# Designing an antibody Fv against an antibiotic biosynthesis monooxygenase

The target is antibiotic biosynthesis monooxygenase from Actinomycetes: MHDGSVAIIITQRLNGHDLTGYERMNRRMVELVERQPGYLGRTSGVRADGSELVVIYFADEESLLAWKNLPEHLVAQRLGQERWYAEYEVRIAHVARSYAFTSPDGERSSRKEGSHG

The starting Fv, with VH and VL each numbered sequentially: VH: DVQLQESGPSLVKPSQTLSLTCSVTGDSLTSDYWSWIRKFPGNRLEYMGYVNSDGYPGYNPSLKSRISITRDTSKNQYYLDLNSVTTEDTATYYCANFLPEYWGQGTLVTVSA VL: DIVLTQSPATLSVTPGNSVSLSCRASQSVDEFLHWYQQKSHESPRLLIKYADERVSGIPSRFSGSGSGTDFTLSINSVETEDFGMYFCQQLDSGPLTFGGGTKLEIK

Predicted complex (target, then binder):
């Protein structure tokens, strides 16, 4: 994670239709975004209410805008509005600072903690 | 019901800028992506570019140095500017939404000395 | 750029007969292919979205099939109003491109 990077933050809820088609398009878009100039990383999760949170990081706003305006991405967005999304919200944020911690045991121990008690 | 209407000159001289306007009714420019497509003599279609719902354009790389697509949401109009035209730019020009589903009626622009 | 090759260039048919129009892509476009009809002096009309989804109001004699690189527009029992140009368009990769067209004409 880099100071001065930008993030696109997406909260989205599917309407339940054509989930297989959604998953196929989502894989296509993940593969495509990973090849974009300025792509720094992606993380996602499903929230307790079933909605999805996705964060994608880019080196600068120019790189983010190029991704947002890529015709393949625009087709996916239009198809999502037509078939898959009940709602979504997008925020653009600048990463002012970042820091991280990894326990010396964290990578292996995180899978084992609590489960062998 | 969405309707699109092209307007602008029907004759442009070589090296000049071709400028067209698309007037959109029945939908807001912020509700869709809006494009320019042209049909050459001989029935070849070319997707020239678009302006997205946030106002950012995307262009066919073959036109990238010559094309500009802009919009005015208060007039519900969007525009094509094509610089440095040659006789090879003679075509029927359509405005349309992104996919497209809705097309204007088209306007023939002839580039001739 | 993805090239779409439509064949035949011209297809002559007697009204009442059925025809198939071909569109072949230079690389896979999955299902992201549209079909358009353009009659003389008219704007193009979208017939089929995403390979096989008929647009509301389009007669059921029109259907689309295929995925990947090979696509077909079928017209069962051609009517006189169906004569004109037919174009395919891919929406898989930018720049978005059209095929060269098939002219459907009376035999």
């Amino acid at each position: 994670m880099h100071d001065g990077s930008v993030a696109i933050i997406i909260t989205q809820r599917l309407n339940g239709h054509d989930l297989t088609g959604y998953e196929r398009m989502n894989r296509r878009m993940v593969e495509l975004v990973e090849r974009q100039p300025g792509y720094l990383g992606r993380t996602s999760g499903v929230r307790a209410d079933g909605s999805e949170l996705v964060v994608i990081y880019f080196a600068d706003e120019e790189s983010l805008l190029a991704w947002k305006n890529l015709p393949e991405h625009l087709v996916a967005q239009r198809l999502g509005q037509e078939r898959w999304y009940a709602e979504y919200e997008v925020r653009i944020a600048h990463v002012a600072r970042s820091y991280a911690f990894t326990s010396p045991d964290g990578e292996r121990s995180s899978r084992k903690e609590g489960s062998h008690g | 019901d969405v309707q699109l209407q092209e307007s602008g000159p029907s004759l442009v001289k070589p090296s000049q800028t071709l400028s067209l306007t698309c007037s959109v009714t029945g939908d807001s420019l912020t509700s869709d992506y809006w494009s320019w497509i042209r049909k050459f003599p001989g029935n070849r279609l070319e997707y020239m570019g678009y302006v997205n719902s946030d106002g950012y354009p995307g262009y066919n790389p073959s036109l990238k140095s010559r094309i500009s697509i802009t919009r005015d949401t208060s007039k519900n109009q969007y525009y094509l500017d094509l610089n440095s035209v040659t006789t090879e730019d003679t075509a029927t020009y359509y405005c349309a939404n992104f996919l497209p589903e809705y097309w204007g009626q088209g306007t023939l622009v002839t580039v001739s000395a | 750029d993805i090239v779409l090759t439509q064949s035949p260039a011209t297809l002559s048919v007697t009204p009442g007969n059925s025809v198939s129009l071909s569109c072949r892509a230079s690389q896979s476009v999955d299902e992201f292919l549209h079909w358009y009809q353009q009659k003389s002096h008219e704007s193009p009309r979208l017939l089929i979205k995403y390979a096989d989804e008929r647009v509301s109001g389009i007669p059921s004699r029109f259907s689309g099939s295929g995925s990947g690189t090979d696509f077909t527009l079928s017209i069962n029992s051609v009517e006189t109003e169906d004569f004109g140009m037919y174009f395919c368009q891919q929406l898989d990769s930018g720049p978005l491109t059209f095929g060269g067209g098939t002219k459907l004409e009376i035999k």

All structures and binding outcomes here are computed predictions, and none has been measured in the lab.

## 1. VH 54 and VL 50

The first mutant changes D to N at VH position 54 and Y to F at VL position 50. In the parent, here the starting design, VH D54 in CDR-H2 forms a salt bridge with target K68, and VL Y50 in CDR-L2 rests against target L79.

The predicted effect is strongly negative, and no reliable pose emerges. One change removes a charge and the other a hydroxyl, and either or both could be responsible. The parent stays.

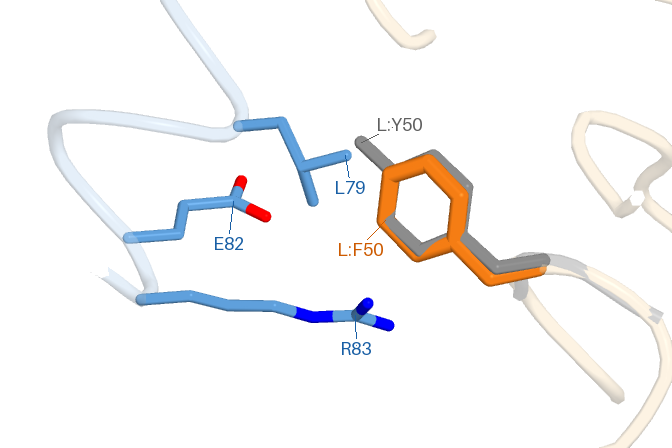
Y to F at VL position 50, overlaid on the parent's pose, with the old side chain in gray, the new one in orange and target L79, E82 and R83 in blue. In every panel, a dashed line is a polar contact in that particular model; the discussion ignores those that don't recur across predictions.

## 2. VH 98

The change is F to N at VH position 98, in CDR-H3. The parent's ring lies against L74 and V75 on a target helix.

This mutant underperforms badly in silico and is dropped. Its pose is too uncertain to read, but a small polar amide is probably a poor cover for two greasy side chains.

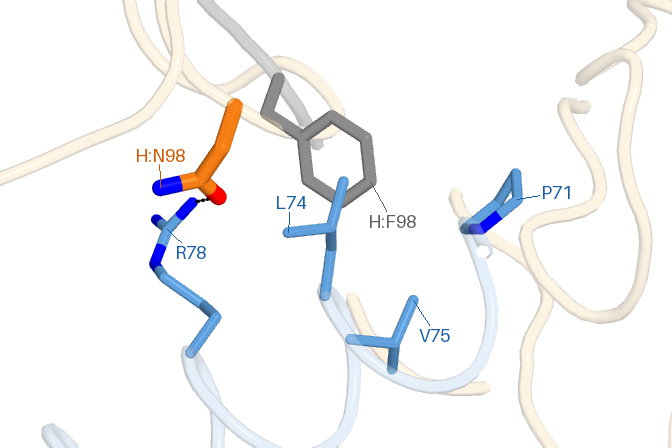
F to N at VH position 98, with target P71, L74, V75 and R78.

## 3. VL 94

Next is G to K at VL position 94, in CDR-L3, where glycine makes a backbone hydrogen bond to target E72.

The change is predicted to diminish binding sharply, so glycine stays. Lysine near a glutamate sounds attractive, yet the complex has no dependable geometry. The loop may need glycine's backbone freedom, or simply lack room for a long side chain.

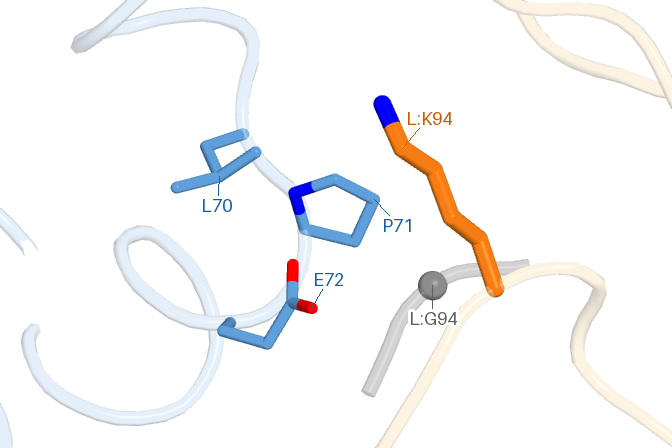
G to K at VL position 94, with target L70, P71 and E72.

## 4. VH 32 and VL 32

This mutant pairs D to T at VH position 32 with F to P at VL position 32. VH D32 in CDR-H1 forms a salt bridge with target R78, while VL F32 in CDR-L1 contacts target M25, R28 and L79.

It comes out far behind in the prediction and is discarded, with no trustworthy pose. Threonine cannot supply the charge and proline may distort CDR-L1, but their effects cannot be separated.

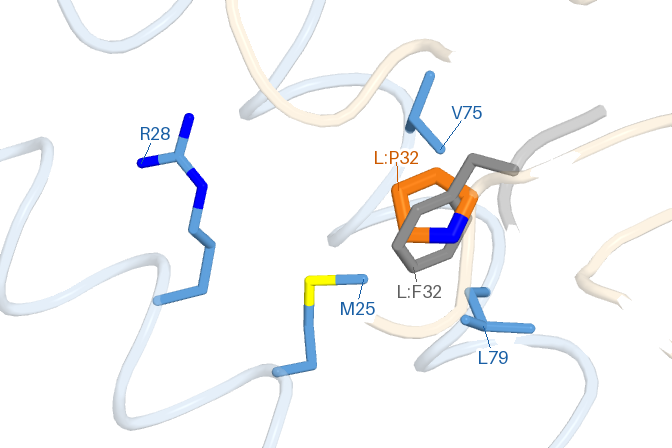
F to P at VL position 32, with target M25, R28, V75 and L79.

## 5. VH 50, 98 and 99

VH takes Y to S at position 50, F to L at position 98 and L to Q at position 99. Y50 in CDR-H2 hydrogen-bonds to the backbone of target N69 and leans on N69 and L74. F98 covers target L74 and V75, and L99 lies along target R78.

The mutant falls well short of the parent in silico and is set aside. VH S50 only grazes N69, L98 keeps L74 but loses V75, and Q99 scarcely reaches R78. VL L96 picks up target P71, while VL F32 loses target L79. Thinner hydrophobic packing overall is the likely cost.

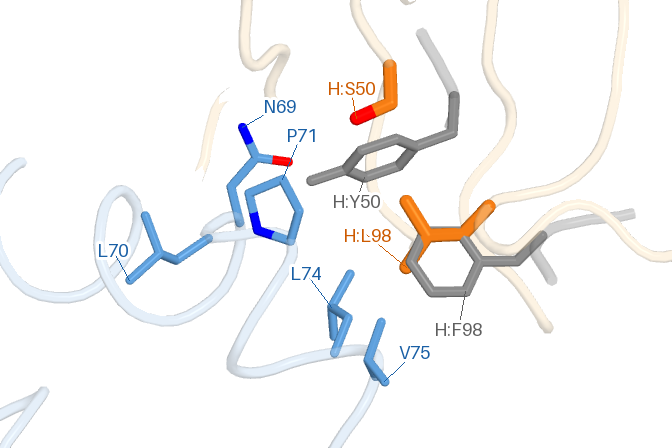
F to L at VH position 98 and Y to S at VH position 50, with target N69, P71, L74 and V75.

## 6. VH 54

Here D to S at VH position 54 comes alone, replacing the salt-bridge partner of target K68.

The predicted effect is negative, and aspartate is retained. Serine makes no lasting contact with the target, which suggests that the acid's charge and reach are useful here.

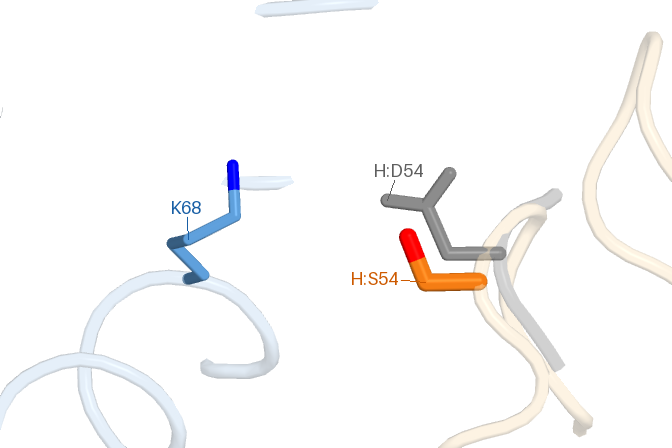
D to S at VH position 54, with target K68.

## 7. VH 50, 57 and 98

The VH changes are Y to W at position 50, P to D at position 57 and F to H at position 98. Y50 touches target N69 and L74, P57 in CDR-H2 makes a backbone hydrogen bond to N69, and F98 sits on L74 and V75.

Together they are predicted to diminish binding severely, and the parent stands. No credible pose is available. Tryptophan's bulk, the new charge and histidine's polarity are all possible causes.

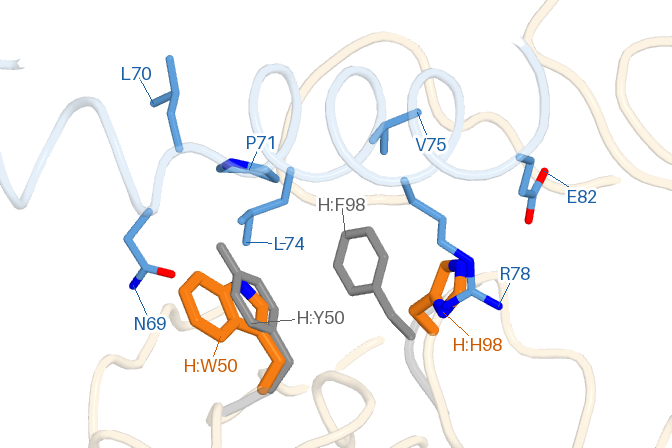
Y to W at VH position 50 and F to H at VH position 98, overlaid on the parent's pose, with target N69, P71, L74 and V75.

## 8. VH 32 and 58

This one combines D to K at VH position 32 with G to I at VH position 58. D32 pairs with target R78, and G58 in CDR-H2 just brushes target N69.

In the prediction it lands far behind, without a convincing pose, and goes no further. Lysine may repel R78, and branched isoleucine may crowd a spot that held no side chain.

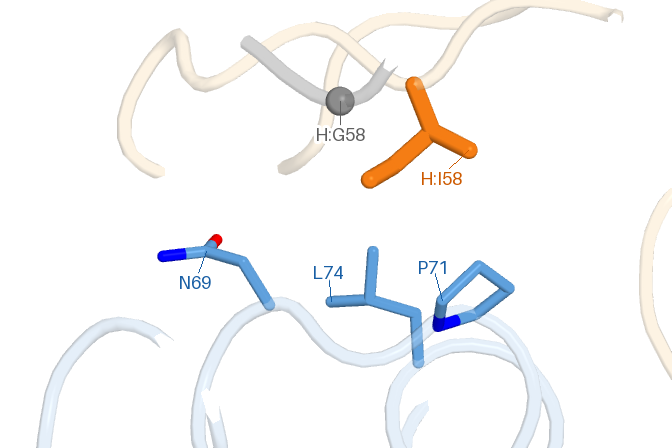
G to I at VH position 58, with target N69, P71 and L74.

## 9. VL 92 and 96

CDR-L3 takes D to F at VL position 92 and L to F at VL position 96. D92 forms a salt bridge with target R28, while L96 has no consistent target contact.

The mutant outperforms in silico and becomes the parent. VL F92 lies against R28 and hydrogen-bonds to it through the backbone, while VL F32 loses its contact with that arginine. VL F96 reaches target P71 and V75. The added nonpolar contact plausibly outweighs the lost salt bridge, though this mutant cannot divide the credit between the rings.

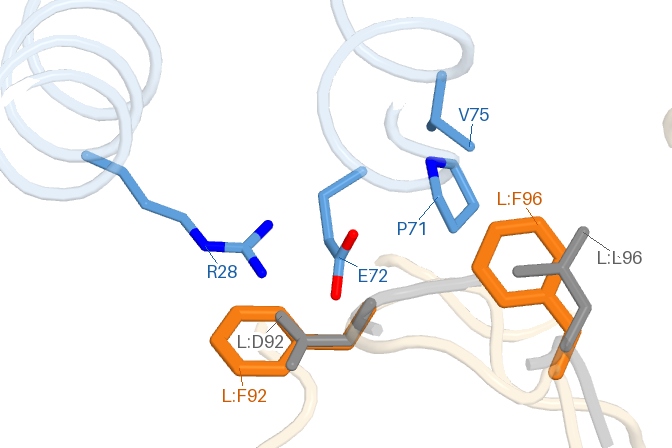
D to F at VL position 92 and L to F at VL position 96, with target R28, P71, E72 and V75.

## 10. VL 50

The change is Y to K at VL position 50, where tyrosine rests on target L79.

The predicted effect is heavily negative, so tyrosine remains. The pose is unresolved. Lysine gives up the ring's broad surface and brings positive charge toward target R78 and R83, which may offset any attraction to target E82.

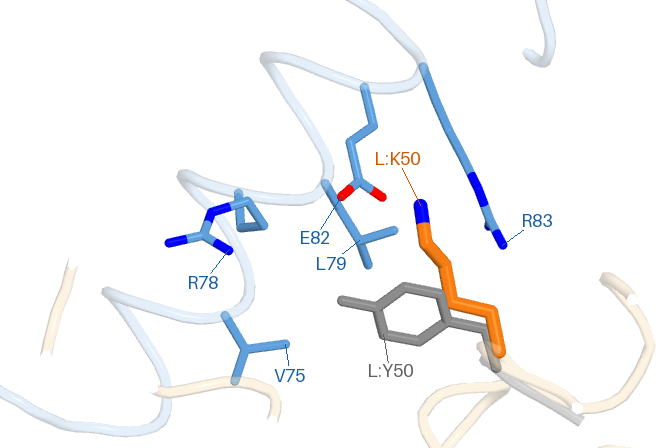
Y to K at VL position 50, overlaid on the parent's pose, with target R78, L79, E82 and R83.

## 11. VH 57 and VL 92

This mutant has P to L at VH position 57 and F to W at VL position 92. P57 makes a backbone hydrogen bond to target N69. F92 makes one to target R28 and also presses against it.

Predicted binding is essentially unchanged, and the parent is kept. Both replacements preserve these contacts, as fits bonds made by the backbone and a swap between aromatic rings. Elsewhere, VH D54 loses its salt bridge to target K68, and VH E101 comes close to the like-charged target E82.

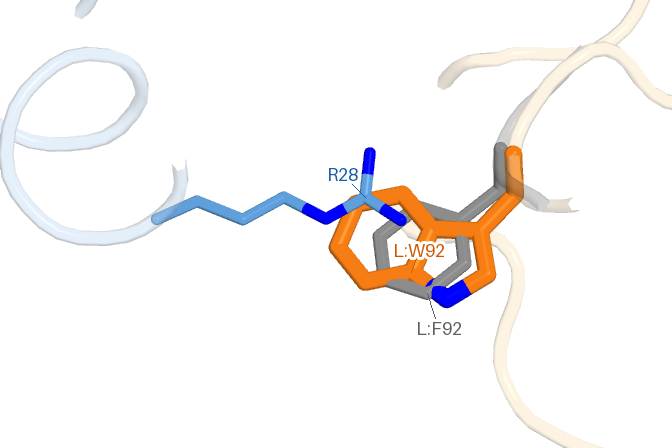
F to W at VL position 92, with target R28.

## 12. VH 50

Now comes Y to Q at VH position 50. In the current parent, Y50 hydrogen-bonds to the backbone of target N69 and contacts N69, P71 and L74.

The mutant comes out about level in the prediction and is not adopted. Glutamine keeps only the L74 contact, so the tyrosine seems less essential in this parent than its contacts suggest.

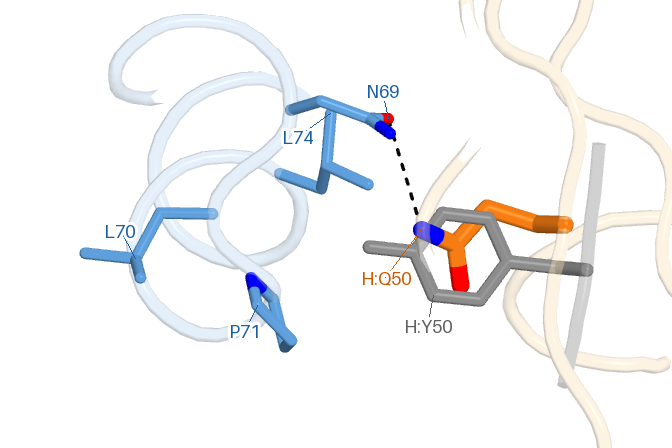
Y to Q at VH position 50, with target N69, L70, P71 and L74.

## 13. VH 33, VH 98 and VL 96

The changes are Y to F at VH position 33, F to Y at VH position 98 and F to H at VL position 96. Y33 in CDR-H1 touches target L74, F98 covers L74 and V75, and F96 covers P71 and V75.

The combination underperforms by a wide margin in silico and is dropped. VH F33 and Y98 both hold L74, but Y98 loses V75, and VL H96 only skims P71 and V75. More polar rings probably suit this hydrophobic patch poorly, although no change is isolated.

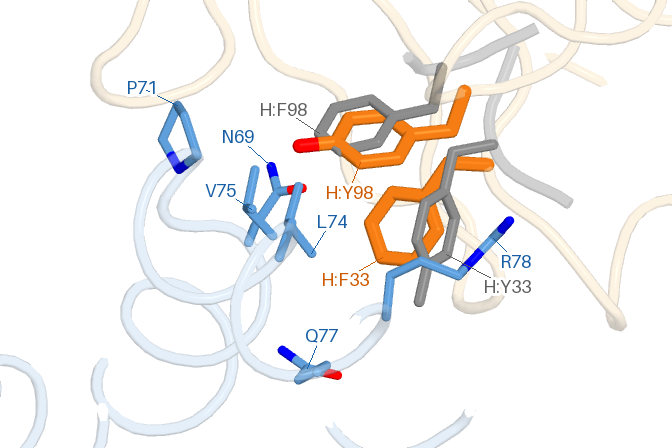
F to Y at VH position 98 and Y to F at VH position 33, with target P71, L74, V75 and R78.

## 14. VH 33

The single change is Y to N at VH position 33, whose ring lies against target L74.

It is predicted to boost binding, and this mutant takes over as parent. Asparagine still touches L74, so the contacts do not explain the gain. They do suggest that a large ring is unnecessary here.

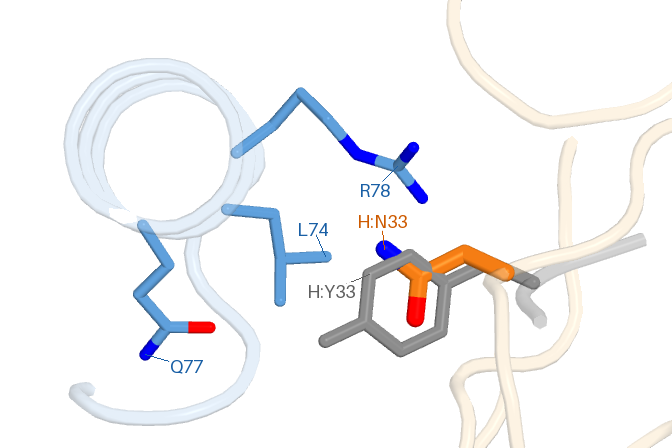
Y to N at VH position 33, with target L74, Q77 and R78.

## 15. VH 32, VH 58 and VL 92

This mutant carries D to N at VH position 32, G to A at VH position 58 and F to I at VL position 92. D32 pairs with target R78, G58 lightly touches target N69, and F92 has side-chain and backbone contacts with target R28.

It comes out behind in the prediction, leaving the parent in place. VH N32 has no stable target contact, A58 still only brushes N69, and VL I92 leaves R28 and grazes target E72. VH N52 gains some packing against N69. Losing the hold on either arginine could account for the drop.

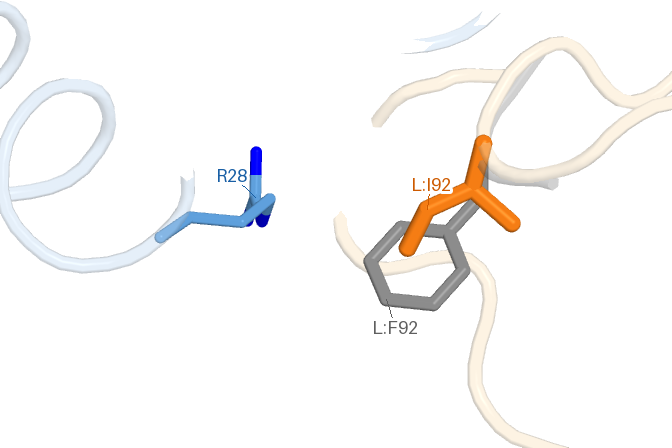
F to I at VL position 92, with target R28.

## 16. VL 96

The change is F to V at VL position 96, where the ring covers target P71 and V75.

The predicted effect is large and negative, so phenylalanine stays. Valine makes no persistent target contact, and new contacts from VL F32 and L91 to V75 do not compensate. As the original leucine also lacked a steady contact, this position appears to need the ring's reach.

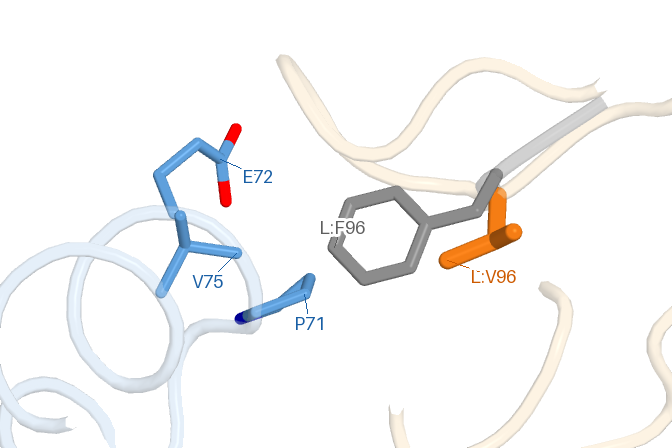
F to V at VL position 96, with target P71, E72 and V75.

## 17. VH 52, VH 100 and VL 32

The changes are N to A at VH position 52, P to S at VH position 100 and F to I at VL position 32. N52 in CDR-H2 hydrogen-bonds to target N69, P100 in CDR-H3 has no regular target contact, and F32 lies against target M25 and L79.

This mutant comes out ahead in the prediction, and all three changes are kept. VH A52 nestles against N69, S100 still makes no steady contact, and VL I32 only skims target M25, V75 and L79. VH D54 gains a hydrogen bond to N69 and VH Y56 gains contact with target A66 and N69, while VH P57 loses its backbone bond. CDR-H2 may settle more snugly, but no single change can be credited.

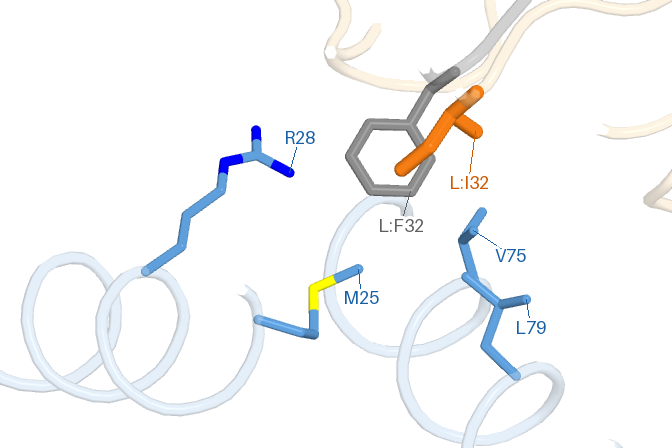
F to I at VL position 32, with target M25, R28, V75 and L79.

## What this target wants from a binder

The best design overall is mutant 17: VH: DVQLQESGPSLVKPSQTLSLTCSVTGDSLTSDNWSWIRKFPGNRLEYMGYVASDGYPGYNPSLKSRISITRDTSKNQYYLDLNSVTTEDTATYYCANFLSEYWGQGTLVTVSA VL: DIVLTQSPATLSVTPGNSVSLSCRASQSVDEILHWYQQKSHESPRLLIKYADERVSGIPSRFSGSGSGTDFTLSINSVETEDFGMYFCQQLFSGPFTFGGGTKLEIK

It carries VH N33, A52 and S100 and VL I32, F92 and F96, and it far outperforms the starting design in silico, with a confidently predicted interface.

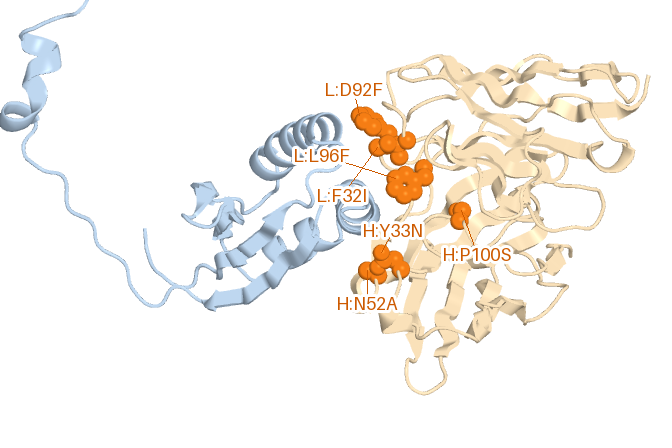
The final complex, with the target in pale blue, the binder in pale orange and the side chains that differ from the start as orange spheres.

Above all, the predictions favor nonpolar rings over the target's helical P71, L74 and V75 patch, supplied by VH F98 and VL F96. They also favor tyrosine at VL 50 against target L79, glycine at VL 94 beside target E72, and an aromatic, F or W, at VL 92 against target R28.

Around this core, acidic side chains meet the target's basic ones in the model. VH D54 pairs with K68, VL D30 and E31 with R24, and VL E31 and E53 with R83, though only D54 is tested alone. VH D32 remains, but its salt bridge to target R78 is absent from the final interface, where VH L99 lies along that arginine.

Bulk is not favored everywhere. Asparagine beats tyrosine at VH 33, glutamine roughly matches tyrosine at VH 50, and smaller residues at VH 52 and VL 32 are accepted in combination. The predictions argue against lysine at VL 50 or 94, serine at VH 54, and most of all against replacing the rings at VH 98 and VL 96 with small or polar side chains.